Engineer: The target is a DNA-binding domain protein from the bacterial methylated-DNA-[protein]-cysteine S-methyltransferase family: MSTFLRAVRRVVLAIPRGTTLSYGEVALRAGKPGGARAVVAALHRLDDIPWWRVARHDGTLAPQVAHQQAALLRQEGWKPRRRPAKRG

The starting binder is a nanobody, numbered sequentially rather than by an antibody scheme: EVQLVESGGGVVQPGRSLRLSCAASGFSIRKYTMHWVRQAPGKGLEWIGNIYATGLIFYNPSLKSLVTISRDDSTNTLYLQMNSLRAEDTAIYYCARRNGFGIPGLNRDTGSWGKGTLVTVSS

Predicted complex (target, then binder):
């Protein structure tokens, strides 16, 4: 496992239940400022981590798995902010 | 040691139903995310669906109406029910223990995988 993969694993494992970090914040803490896309790639290679605790910077969820991610977070006590975010 | 053994494959006629089993040992399936994945001849891995430790179940949208995933915690066995089988459903079917991000099936280097069971749909 690469140094970056180990760092991403460490950062994600430390996110408390029911909370999230952004991809950019994970990248920063893992030693690659501005590396949000590298974190996405790392998450696809990592196993046994709470990947659902990593969300977009605006608080929205990864589109491909949004309903799975939301369900997992809600089971941890996460509550989405109520906002009129429906656009069209 | 973690072992996954798929069974229930074989030759079936189009339009029939088939139930696959995945017997797990070395861990409790209720505590891990379990997946069904298939690989048709000459094609890449295709994710079918998963069941999370909490009991939440999700399916590949293109297969959702054709498949049902269940598990029996007392026998430590994962199931895949497939209905209205067609020739394109011919594949090796794998179960996997994998708790990673995204839709699994692009990278077999993570998680624990069975050796698969072959389903051939042919008249």
């Amino acid at each position: 496992m690469s140094t970056f993969l180990r760092a991403v694993r460490r950062v994600v494992l430390a996110i408390p239940r029911g909370t999230t970090l952004s991809y950019g914040e994970v990248a920063l803490r893992a030693g690659k400022p501005g590396g949000a896309r590298a974190v996405v790639a790392a998450l696809h290679r990592l196993d046994d981590i709470p990947w659902w605790r990593v969300a977009r910077h605006d608080g929205t969820l990864a589109p491909q798995v949004a309903h799975q991610q939301a369900a997992l977070l809600r089971q941890e006590g996460w509550k989405p902010r109520r906002r009129p975010a429906k656009r069209g | 040691e973690v072992q996954l053994v798929e069974s229930g494959g074989g030759v079936v006629q189009p339009g029939r139903s088939l139930r696959l089993s995945c017997a797990a040992s070395g861990f409790s399936i209720r505590k891990y995310t379990m997946h069904w994945v298939r690989q048709a001849p000459g094609k890449g891995l295709e994710w079918i669906g998963n069941i999370y430790a909490t009991g939440l179940i999700f399916y590949n949208p293109s297969l959702k109406s054709l498949v049902t995933i269940s598990r029996d915690d007392s026998t430590n066995t994962l199931y895949l029910q497939m209905n209205s089988l067609r020739a394109e459903d011919t594949a090796i079917y794998y179960c996997a223990r994998r708790n990673g991000f995204g839709i699994p099936g692009l990278n077999r280097d993570t998680g624990s995988w069975g050796k698969g069971t072959l389903v051939t749909v042919s008249s």

Where do they meet?

Analyst: All structures and effects on binding here come from a model's predictions, not from measurements. The binder's CDR2 lies against a target helix carrying H67, Q68, A71, L72 and Q75. CDR3 reaches a neighboring patch that includes target L43, H44, W51 and the loop residue D47. The starting design is the reference until a mutant beats it and takes over.

Engineer: What comes of Y to I at position 52 with F to Q at position 101?

Analyst: Predicted affinity is lower. In the reference, binder Y52 rests against target W51, Q68 and L72 and hydrogen bonds to Q68, while binder F101 nestles among target L43, H44, W51 and A62. The mutant has no reliable placement. Removing both rings probably costs nonpolar contact, but their effects cannot be separated.

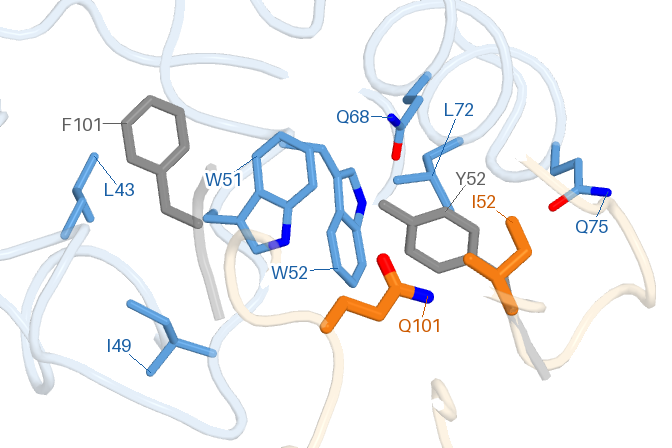
Y to I at position 52 and F to Q at position 101, overlaid on the reference pose near target L43, W51, Q68 and L72, with old side chains gray, new ones orange and target residues blue. Here and below, any dashes link polar atoms that lie close in one sampled model; some don't hold up in repeat predictions, and the text doesn't count them.

Engineer: And F to S at position 58, again with F to Q at position 101?

Analyst: That pair comes out behind in the prediction. Binder F58 normally lies against target H67 and Q68, and the mutant's position is uncertain. Polar side chains may be poor substitutes for these hydrophobic rings, though neither edit is isolated.

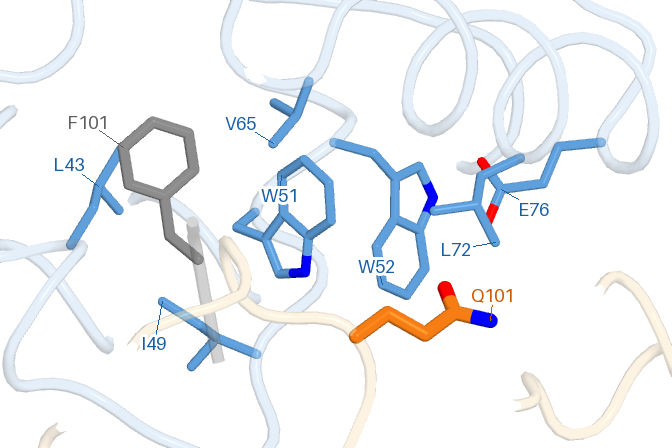
F to Q at position 101, overlaid on the reference pose near target L43, W51 and V65.

Engineer: What about T to N at position 54?

Analyst: It is computed to be favorable, so N54 enters the reference. The threonine touches target Q75 and hydrogen bonds to it, whereas asparagine only grazes L72 and Q75. These contacts do not explain the gain.

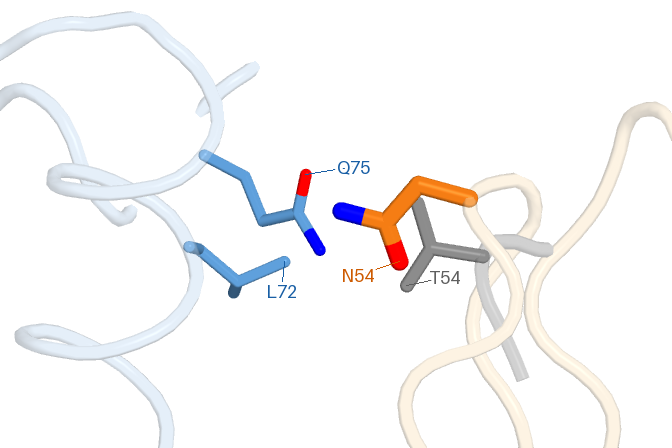
T to N at position 54, beside target L72 and Q75.

Engineer: How does L to V at position 56 fare?

Analyst: Predicted affinity is much lower. Binder L56 covers target A71, L72 and Q75, and with valine the model finds no dependable arrangement. Valine is also hydrophobic, but it is shorter and branches nearer the backbone, so it may fail to reach the helix.

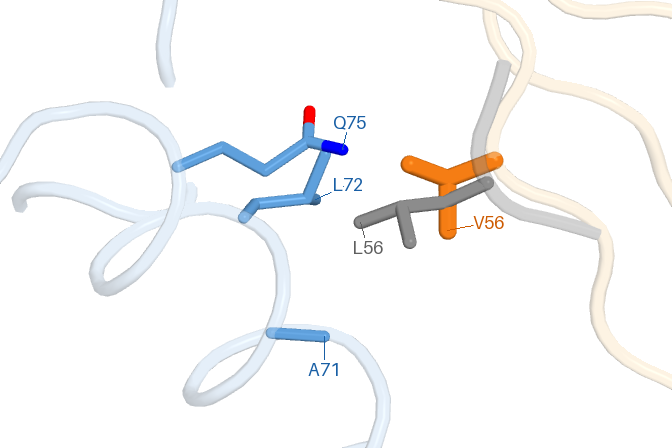
L to V at position 56, facing target A71, L72 and Q75.

Engineer: What does R to H at position 98 do?

Analyst: The mutant comes out behind in the prediction. Binder R98 only brushes target H44 and D47, and the histidine's contacts cannot be assigned with confidence. So light an original contact offers little explanation.

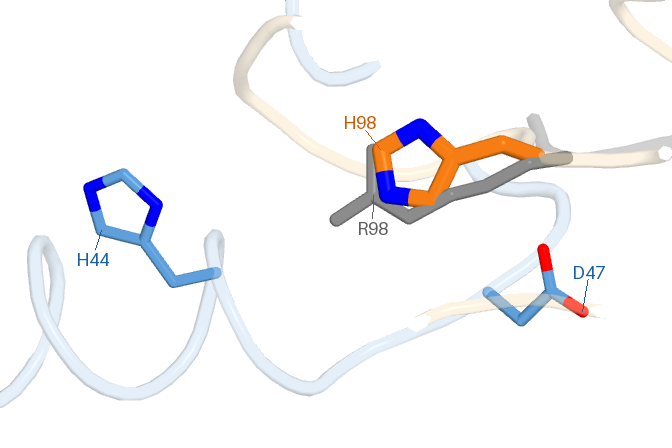
R to H at position 98, near target H44 and D47.

Engineer: Suppose N to H at position 54 comes with G to E at position 100?

Analyst: The combination is computed to be strongly unfavorable. Binder N54 makes only glancing contact, but the backbone of binder G100 hydrogen bonds to target D47 and W51. No trustworthy pose emerges for the mutant. Glutamate could crowd the loop or repel target D47, although the histidine may contribute too.

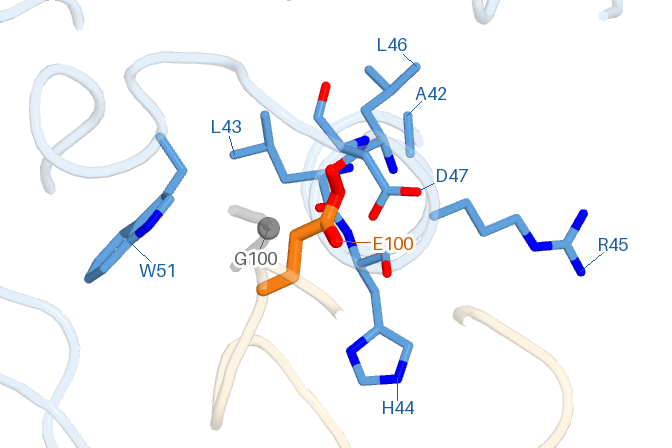
G to E at position 100, among target L43, H44, D47 and W51.

Engineer: And L to D at position 56 with F to R at position 101?

Analyst: This mutant falls far behind in the prediction. In the reference, binder L56 meets target A71, L72 and Q75, and binder F101 meets target L43, H44, W51, A62 and V65. The new contacts are uncertain. Both edits bring charge to largely nonpolar surfaces, where shedding water is probably costly.

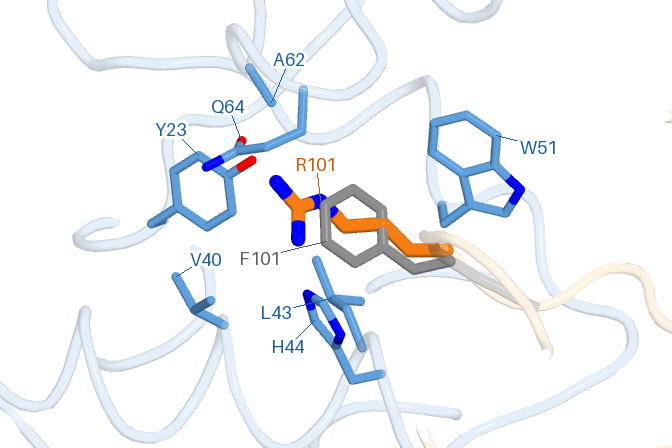
F to R at position 101, with target Y23, L43, H44, W51 and A62.

Engineer: What happens with F to Y at position 58?

Analyst: Predicted affinity is far lower. Binder F58 sits against target H67, Q68 and A71, and the tyrosine mutant cannot be placed reliably. Since only a hydroxyl is added, the ring's tip may lack room or a partner for a polar group.

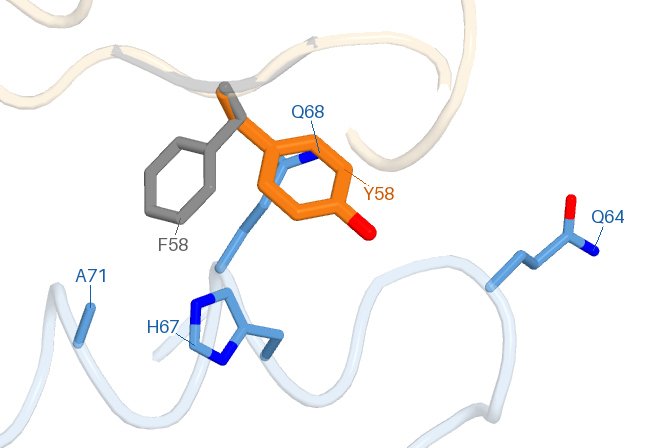
F to Y at position 58, overlaid on the reference pose beside target Q64, H67, Q68 and A71.

Engineer: How about N to S at position 50?

Analyst: That is computed to be unfavorable. Binder N50 hydrogen bonds to target Q68, while the shorter serine makes no consistent contact. Binder Y52 also loses its own bond to target Q68 and its packing against target W51, which suggests that the asparagine helps organize its surroundings.

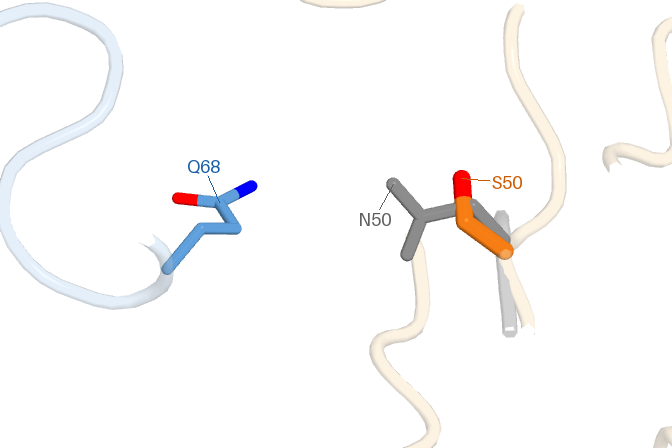
N to S at position 50, near target Q68.

Engineer: What of Y to W at position 52 with R to K at position 98?

Analyst: Together they give lower predicted affinity. The tyrosine fits against target W51, Q68 and L72, the arginine skims target H44 and D47, and neither replacement has a dependable position. Lysine keeps the charge, while tryptophan adds bulk and lacks the hydroxyl, but this pair alone cannot show which edit matters.

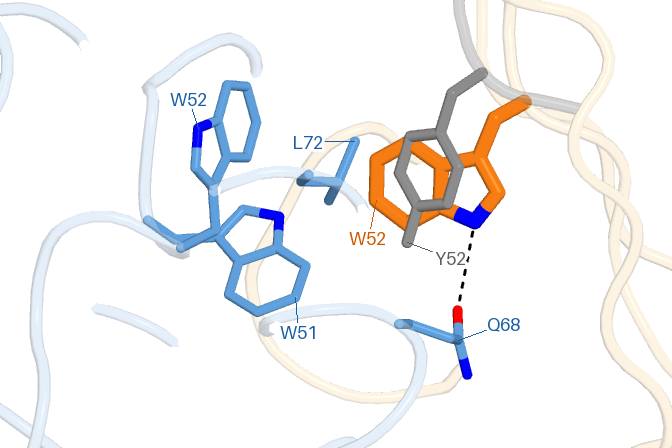
Y to W at binder position 52, beside target W51, W52, Q68 and L72.

Engineer: And Y to L at position 52 with G to A at position 100?

Analyst: They come out behind in the prediction. Leucine keeps only the tyrosine's contact with target L72. Alanine keeps the backbone hydrogen bond to target D47 but loses the one to W51. Binder R98 and F101 gain hydrogen bonds to the backbone of target H44 and L43, respectively, yet binder L56 loses its hold on target A71, L72 and Q75. The gains in CDR3 apparently do not offset the losses along the helix.

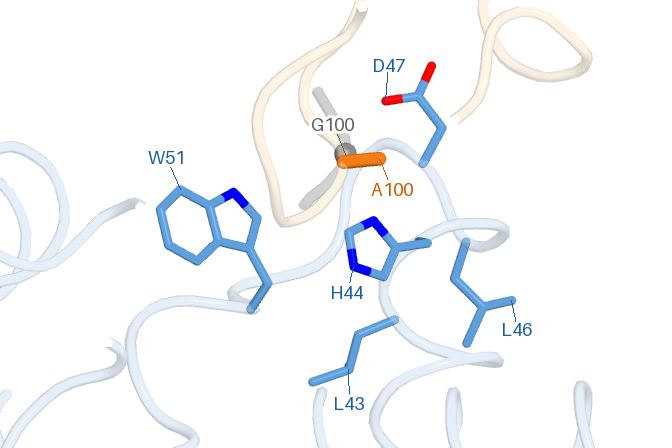
G to A at position 100, near target L43, H44, D47 and W51.

Engineer: What does Y to W at position 52 do alone?

Analyst: It is computed to be very unfavorable. The tyrosine's packing and its hydrogen bond to target Q68 give way to an uncertain pose. This edit needs no help from the lysine to do harm, perhaps because the larger ring system fits poorly between target W51 and L72.

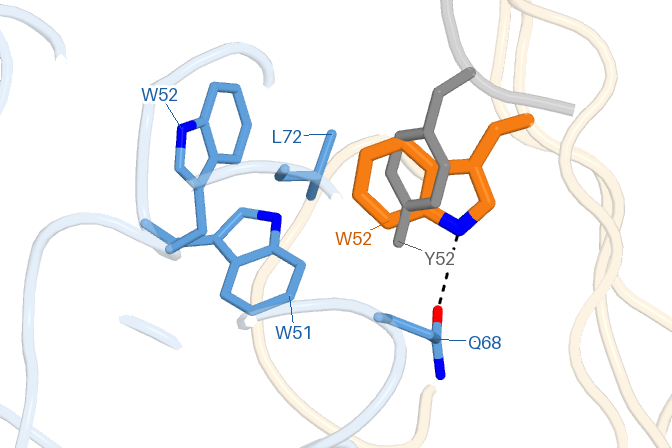
Y to W at binder position 52, with target W51, W52, Q68 and L72.

Engineer: And Y to Q at position 52?

Analyst: Predicted affinity is lower. Glutamine could in principle hydrogen bond to target Q68 as tyrosine does, but no convincing pose shows it. Taken with the other replacements, this suggests that the site suits a ring of tyrosine's size with a polar tip.

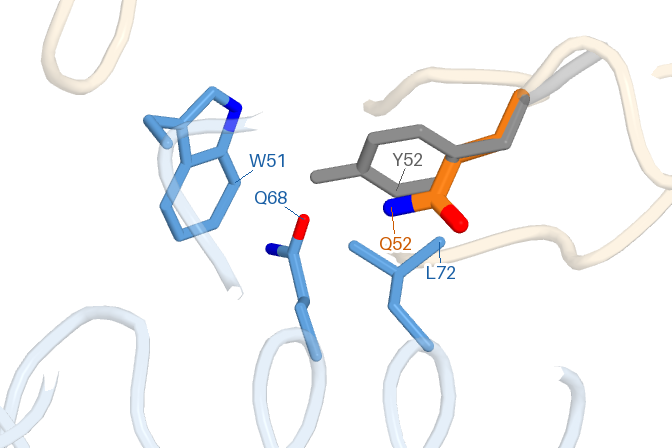
Y to Q at position 52, overlaid on the reference pose near target W51, Q68 and L72.

Engineer: How does R to M at position 98 compare?

Analyst: It comes out ahead in the prediction, and M98 joins N54 in the reference. Arginine lightly touches target H44 and D47, and methionine just grazes D47, so the main changes lie elsewhere. Binder R97 gains a salt bridge with target D47, binder N99 gains a hydrogen bond to the backbone of target L43, and binder Y52 now meets target W52. In exchange, binder N99 leaves target D48, and binder G100 loses its backbone bond to target D47. A flexible, neutral side chain may let CDR3 settle differently, in a way histidine's ring does not.

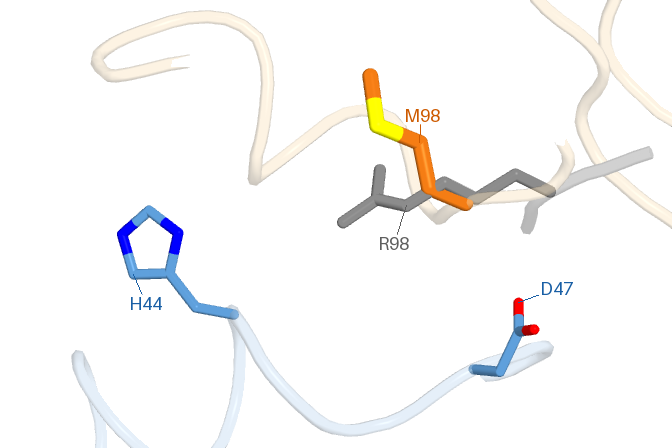
R to M at position 98, near target H44 and D47.

Engineer: What about K to S at position 31 with G to A at position 102?

Analyst: Predicted affinity is higher, and both edits carry into the reference. Binder position 31, in CDR1, has no lasting target contact before or after, and position 102 skims target H44 either way. Binder Y52 even loses its packing against target W51, so the contacts leave the gain unexplained. Alanine might stiffen CDR3, but neither edit can take the credit alone.

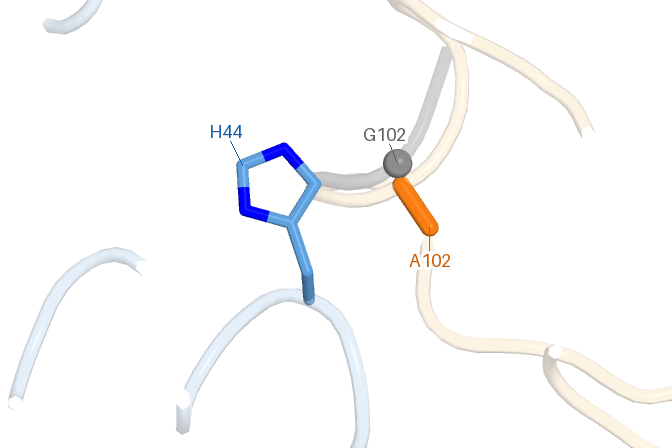
G to A at position 102, beside target H44.

Engineer: What follows from N to M at position 99?

Analyst: The mutant comes out far behind in the prediction. Binder N99 hydrogen bonds to the backbone of target L43 and L46 and leans on target W51. Methionine has no amide to make such bonds, which may be why the model cannot settle on a pose.

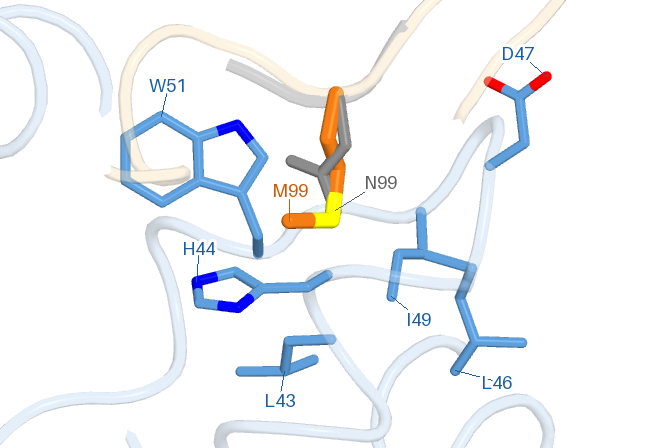
N to M at position 99, among target L43, L46, D47 and W51.

Engineer: And F to T at position 58?

Analyst: That edit is computed to be strongly unfavorable. The phenylalanine spans target H67, Q68 and A71, while the mutant's placement is doubtful. Threonine is probably too small and polar to cover that surface. Given the tyrosine result, both shape and nonpolar character seem to matter.

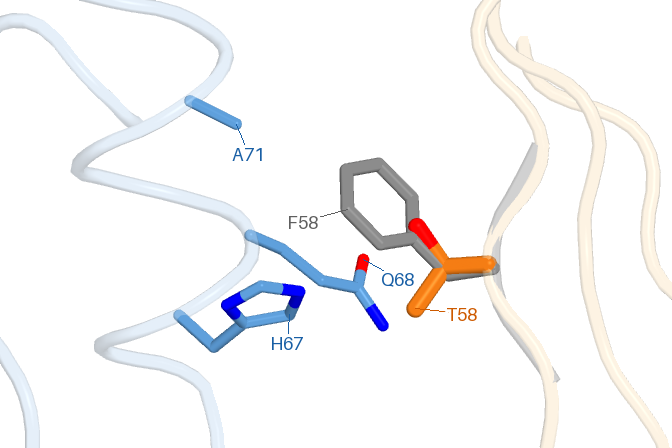
F to T at position 58, overlaid on the reference pose beside target H67, Q68 and A71.

Engineer: How about N to L at position 50 with N to L at position 54?

Analyst: Predicted affinity is much lower. In the reference, binder N50 hydrogen bonds to target Q68, and binder N54 now rests on target Q75. Neither leucine can be located confidently. Losing the bond to Q68 is a plausible cause, consistent with serine at position 50, but the other edit may share responsibility.

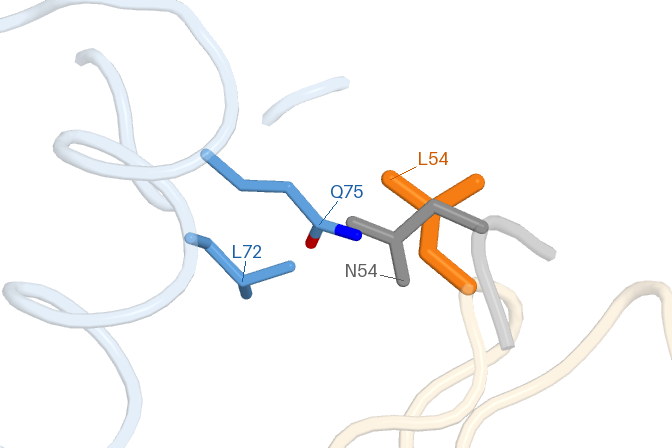
N to L at position 54, near target L72 and Q75.

Engineer: Which design is best overall?

Analyst: The one combining K to S at position 31, T to N at position 54, R to M at position 98 and G to A at position 102. It comes out far ahead of the start in the prediction, with a confidently modelled interface: EVQLVESGGGVVQPGRSLRLSCAASGFSIRSYTMHWVRQAPGKGLEWIGNIYANGLIFYNPSLKSLVTISRDDSTNTLYLQMNSLRAEDTAIYYCARMNGFAIPGLNRDTGSWGKGTLVTVSS

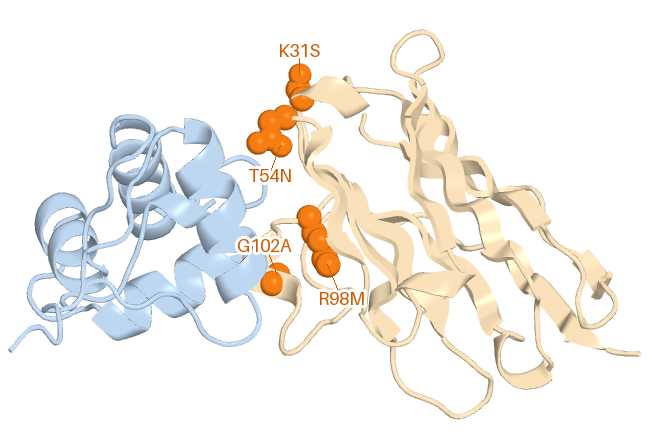
The whole final complex, with the target pale blue, the binder pale orange and side chains that differ from the start as orange spheres.

Engineer: So what does this target want from a binder?

Analyst: Along the target helix, the predictions favor hydrogen bonds to Q68 surrounded by closely fitted hydrophobic groups. Binder N50 and Y52 supply the bonds, with the tyrosine ring against target W52 and L72. Leucine at binder position 56 covers target A71 and L72, and phenylalanine at 58 covers target H67, Q68 and A71.

In CDR3, they favor an amide at position 99 for the backbone of target L43 and L46. The best design also keeps an aromatic F101 among target Y23, V40, L43, H44 and W51, and glycine at binder position 100, though the evidence for both comes from paired edits. Binder R97 pairs with target D47, binder I103 and P104 cover target V65, and binder Y32 in CDR1 meets target D48, but no edit tests these.

The computed gains come from positions with modest or no direct contact, so the predictions favor adjusting those while preserving the central residues. They argue against putting charge on the nonpolar patches, removing the amides at binder positions 50 and 99, and assuming that a similar side chain will serve at 52, 56 or 58.